# Editing a minibinder against a bacterial putative lyase

The target is a bacterial protein annotated as a putative lyase, and the sequence shown may be one domain of it. The binder is a helical minibinder of 66 residues.

Target sequence: MVTGIGHAAYGVSDLNASLRFYCGQLGLRKAFELHRDDGTLWIVYLYAGNRSFIELFPESEVPPQKGGSYRHLCLIVDDMAATLHAMKIAGLEPLNPPSVGKDGNTQAWVRDPDGNPIELMQIALDSDQARAVTAE

Starting binder: MARRMTLLEYAREYLDRNPDVTAGRSPLMVIAEIYDAAEAEGVADPEPLSADTEDYWRIYEEIEER

The site spans two target helices and their adjoining loops. One side includes L19, R20, C23 and G24, and the other H85, A86, K88 and I89. All structures and outcomes here are computed, and none comes from an assay.

At the start, the binder's helix 2 lays L28, M29, A32 and Y35 against the target, with D36 hydrogen-bonding to target H85. Helix 3 covers the other side with A51, Y56, W57 and Y60. Each design is compared with the working design, the best one so far.

## Design 1: Y56S

For the Y56S variant, predicted affinity for the target falls. Binder Y56, in helix 3, rests against target G24 and hydrogen-bonds to its backbone. With serine, the binder cannot be placed reliably. Glycine leaves backbone exposed for a broad ring to cover, and serine is probably too short to do so. Y56 stays.

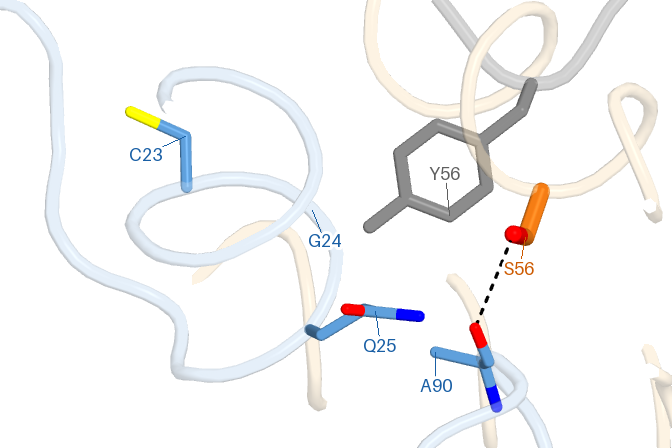
Y56S beside target C23, G24, Q25 and A90, with the old side chain gray, the new one orange and target residues blue. Each close-up shows one of several predicted models, with close polar atoms joined by dashes; the text counts only contacts that most of the models share.

## Design 2: S26T + P48W

If you make S26T + P48W, predicted binding stays about where it was. Binder loop residue S26 grazes target G27, and threonine also brushes R29. Loop position 48 has no lasting contact as proline or tryptophan. Elsewhere, binder Y56 gains target I89 while binder M29 loses target A82. The added bulk seems to find little to cover, and neither edit is kept.

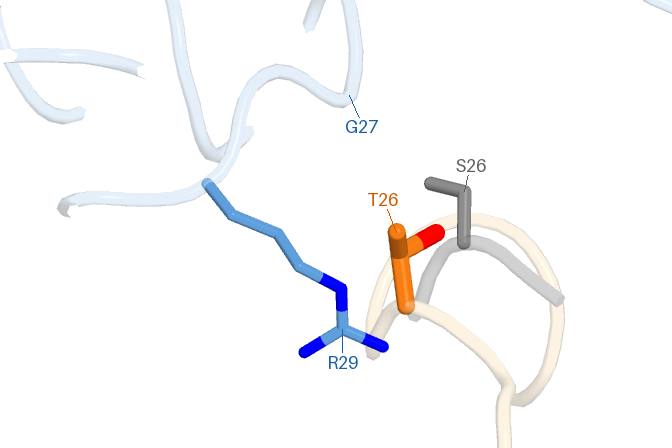
S26T near target G27 and R29.

## Design 3: L49Y + D52N

For L49Y + D52N, the predicted call is no real difference. Binder loop residue L49 skims target I89 and A90, and tyrosine skims only I89. In helix 3, D52 lightly touches target R20, whereas uncharged asparagine does not stay in contact.

Binder M29 and Y60 lose their packing and Y56 its hydrogen bond to target G24, which suggests these contacts are not essential here. The working design is unchanged.

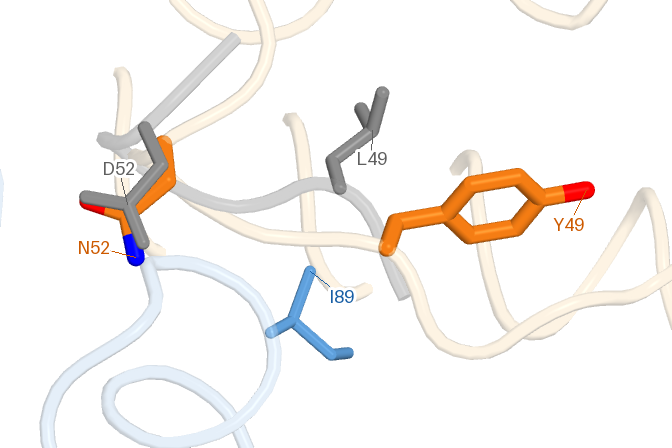
L49Y + D52N near target I89, with the old binder laid onto the new pose.

## Design 4: D36I + W57M

Modelling D36I + W57M suggests poorer binding. Isoleucine cannot make the side-chain hydrogen bond from binder D36 to target H85. Methionine replaces the broad W57 ring, which lies against target L19 and R20, with a narrow, flexible chain. No dependable arrangement emerges, and either loss could be responsible. Both edits are dropped.

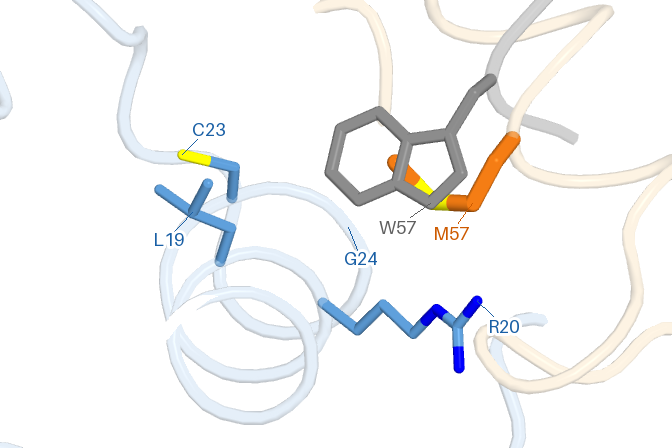
W57M beside target L19, R20, C23 and G24.

## Design 5: D36E + S50T

The predicted effect of D36E + S50T is detrimental. Glutamate keeps the charge of binder D36 but adds a carbon, which may misalign it with target H85. Threonine adds a branch at S50, a helix 3 residue that only brushes target A90. The binder's placement becomes uncertain, so even chemically mild edits can matter. Neither is retained.

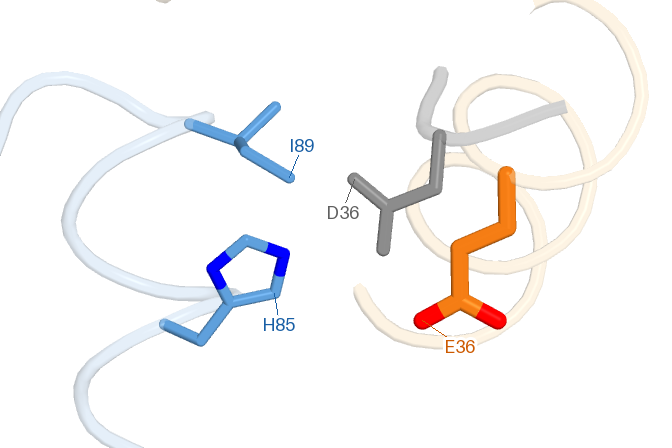
D36E beside target H85 and I89.

## Design 6: T53S + W57F

With T53S + W57F, expected affinity falls, and the model settles on no clear binding mode. Binder T53, in helix 3, has no persistent target contact at this stage. Phenylalanine keeps position 57 aromatic but offers target L19 and R20 a smaller ring. Reduced coverage is plausible, though T53S may contribute. The pair is discarded.

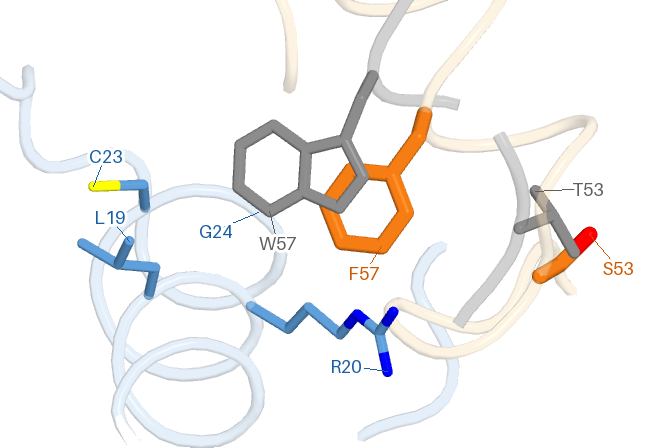
W57F + T53S near target L19, R20, C23 and G24.

## Design 7: D45E

If you make D45E, predicted binding stays put. This binder loop position has no regular contact with the target as either acid, so the extra length presumably has nothing to reach. The working design keeps D45.

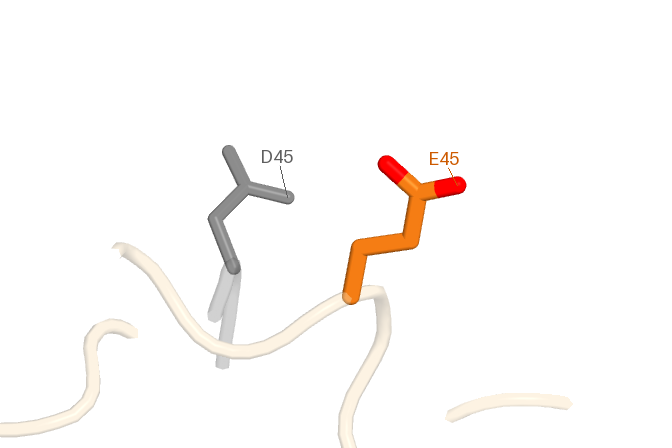
D45E, with no target residue close enough to draw.

## Design 8: E39V + L49D

For E39V + L49D, the predicted call is better. Binder position 39, in helix 2, is out of steady contact before and after. Aspartate at 49 gives up leucine's light touch on target I89 and A90.

The binder shifts, however. Its E47 forms a salt bridge with target K88, P48 settles against that lysine, and T53 hydrogen-bonds to the backbone of target I89. Binder L28 loses target L26 and G27, and M29 loses A82. The gain appears indirect and cannot be assigned to either edit. Both enter the working design.

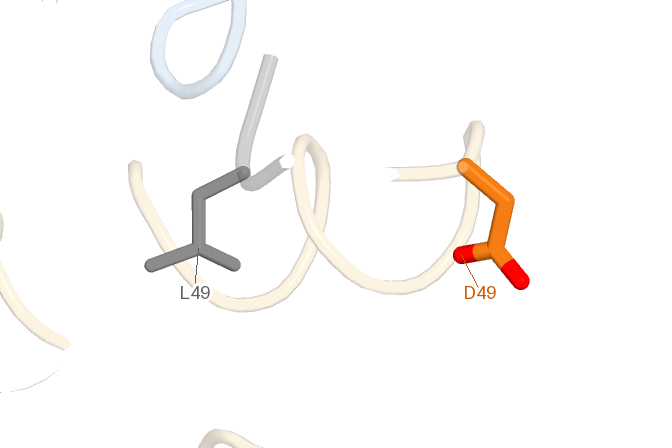
L49D, with the old binder laid onto the new pose and no target residue close enough to draw.

## Design 9: L28K + E47R

Modelling L28K + E47R suggests far poorer binding, with no trustworthy placement. Lysine puts a charge where binder L28 meets the nonpolar target A86. Arginine turns the attraction between binder E47 and target K88 into a likely repulsion. Either could explain the result, and both are rejected.

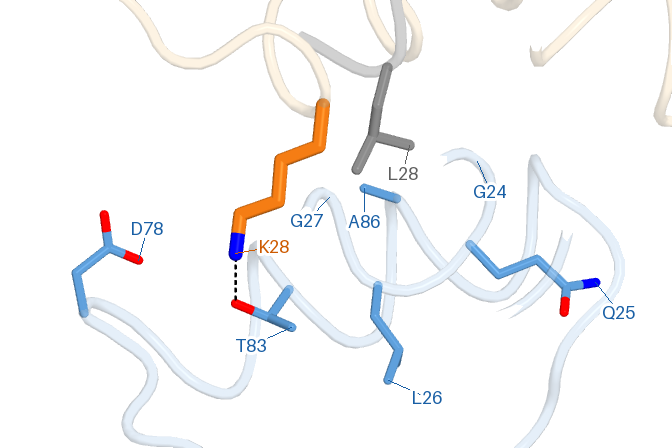
L28K among target G24, Q25, L26, G27, D78, T83 and A86.

## Design 10: R58A

The predicted effect of R58A is neutral. Although next to W57 in the binder's helix 3, position 58 makes no sustained target contact as arginine or alanine. Binder L28 regains target G27 without evident benefit. The arginine seems dispensable for binding, but the edit is not carried forward.

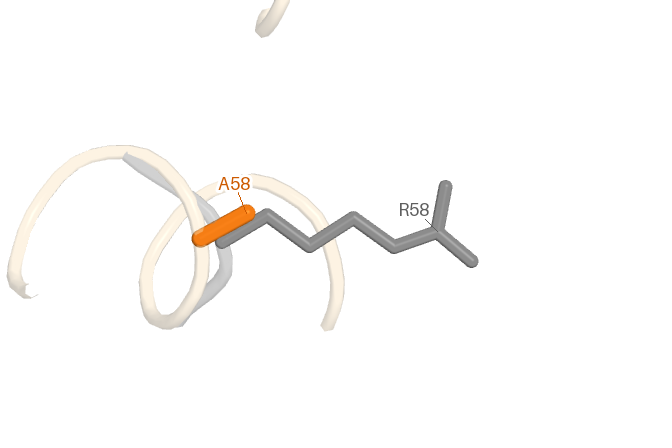
R58A, with no target residue near enough to show.

## Design 11: Y35V + D36M

For the Y35V + D36M variant, predicted affinity falls sharply. Binder Y35 lies against target H85 and I89, and valine has much less reach. Methionine cannot reproduce the hydrogen bond from D36 to H85. Disturbing these neighbours together may unseat helix 2, since the binder no longer has a well-defined position. Neither edit survives.

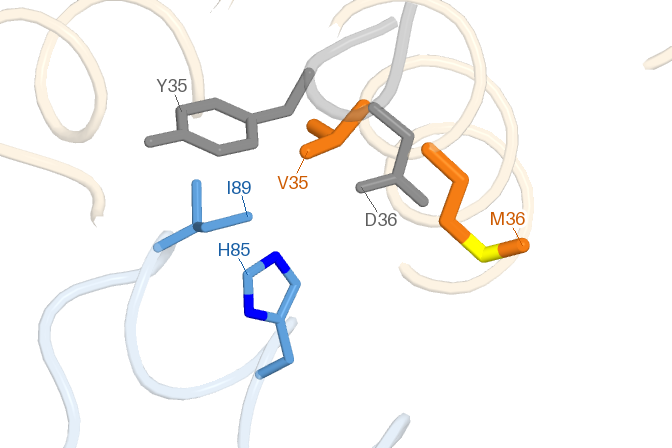
Y35V + D36M beside target H85 and I89.

## Design 12: A32V + D45E

If you make A32V + D45E, predicted binding goes up. Binder A32, in helix 2, touches only target A86, while valine reaches both A86 and I89. E45 remains out of contact. The gain comes despite lost hydrogen bonds from binder T53 and W57 to the backbone of target I89 and A90, respectively.

D45E alone was neutral in an earlier background, so valine's fuller nonpolar fit is the likelier cause. Both edits join the working design.

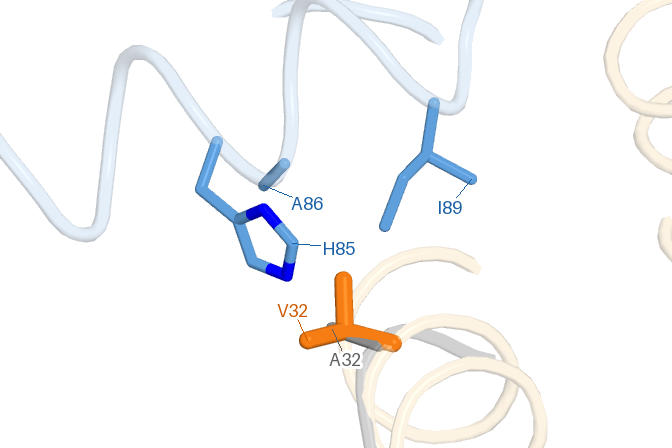
A32V beside target H85, A86 and I89.

## Design 13: E47W + W57Q

For E47W + W57Q, the predicted call is much worse. Tryptophan at binder position 47 cannot form the salt bridge to target K88. Glutamine at 57 removes the ring now covering target R20, G24 and Q25. Both sides of the interface are probably weakened, and the computed complex is unreliable. The pair is set aside.

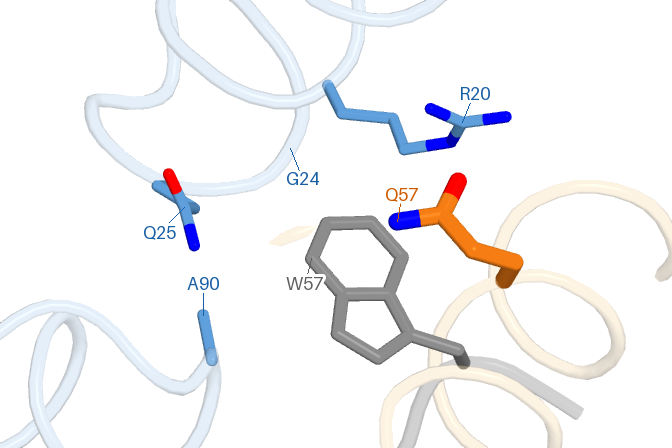
W57Q beside target R20, G24, Q25 and A90.

## Design 14: E47W + Y56L

Modelling E47W + Y56L suggests far poorer binding, although the binder still finds a defined position. Its W47 lies against target H85, K88 and I89, but the salt bridge is gone and binder P48 leaves K88. Leucine at 56 keeps target I89 while losing A90 and the hydrogen bond to G24.

The new nonpolar contact apparently cannot make up for the lost charge pair and tyrosine together. Neither edit is adopted.

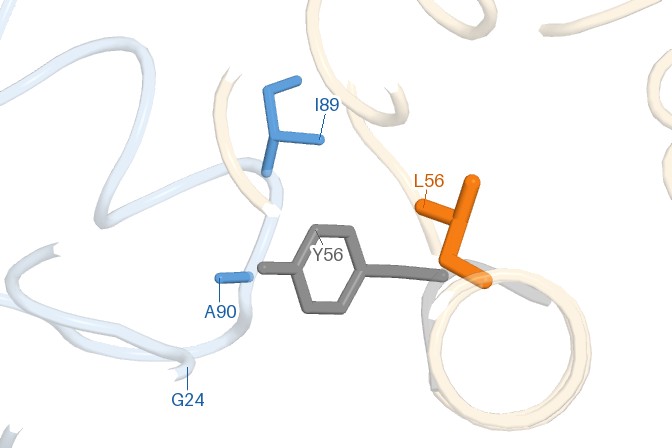
Y56L beside target G24, I89 and A90.

## Design 15: Y35H

The predicted effect of Y35H is favorable. Binder position 35 rests against target I89 with either ring. Around it, binder L28 gains target Q25 and G27, and E47 draws close against K88. Binder Y56 loses target A90 and its hydrogen bond to G24, and W57 loses Q25.

The smaller ring may let helix 2 seat more comfortably, though the contacts do not settle the reason. H35 goes into the working design.

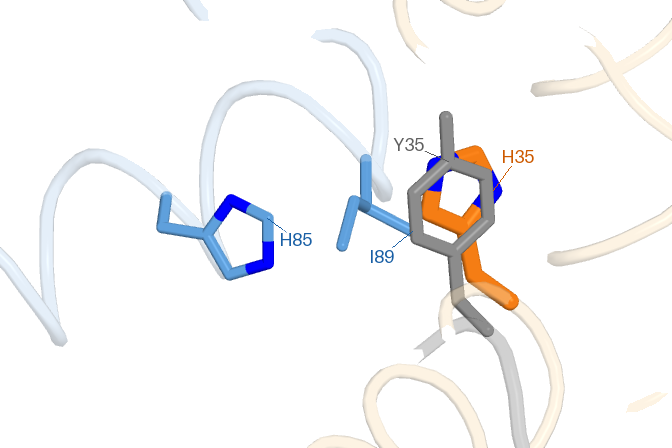
Y35H beside target H85 and I89.

## Design 16: V32A + E47D

With V32A + E47D, predicted affinity drops steeply, and the binder's position is left in doubt. Alanine removes the bulk with which binder V32 spans target A86 and I89. Aspartate keeps the charge of E47 but may fall short of target K88. Their shares cannot be separated, and both edits are dropped.

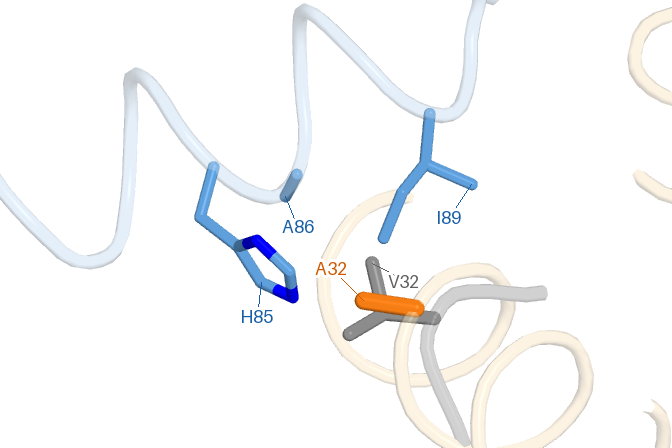
V32A beside target H85, A86 and I89.

## What this target wants from a binder

The best design overall is design 15, carrying A32V + Y35H + E39V + D45E + L49D. It is predicted to bind far better than the start, with a confidently modelled interface.

Final binder: MARRMTLLEYAREYLDRNPDVTAGRSPLMVIVEIHDAAVAEGVAEPEPDSADTEDYWRIYEEIEER

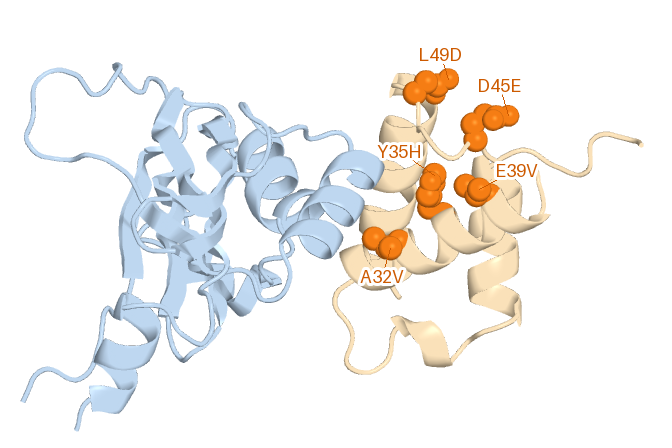
The final complex, with the target pale blue, the binder pale orange and side chains that differ from the start as orange spheres.

The predictions favor close packing around target A86 and I89. Binder L28 and V32 supply nonpolar side chains against A86, while V32, H35, P48 and Y56 gather around I89. At binder position 35, histidine is preferred to tyrosine.

Across the site, they favor large aromatics, with binder W57 over target R20 and G24, and Y60 over C23 and G24. Y56 seems to matter more for its ring than for its hydrogen bond, which this design lacks. Binder T53 covers target A90 and G91.

Acidic side chains complete the modelled interface. Binder D36 hydrogen-bonds to target H85, E47 pairs with K88, and E54, never edited, pairs with R20.

The predictions argue against shrinking binder V32, Y56 or W57, putting a charge at 28, or replacing D36 or E47, even with the other acid. Most of these warnings rest on paired edits, and only Y56S was tested alone. Changing noncontacting positions 45 or 58 alone does little, yet E39V + L49D shows that edits outside the main contacts can reposition the whole binder.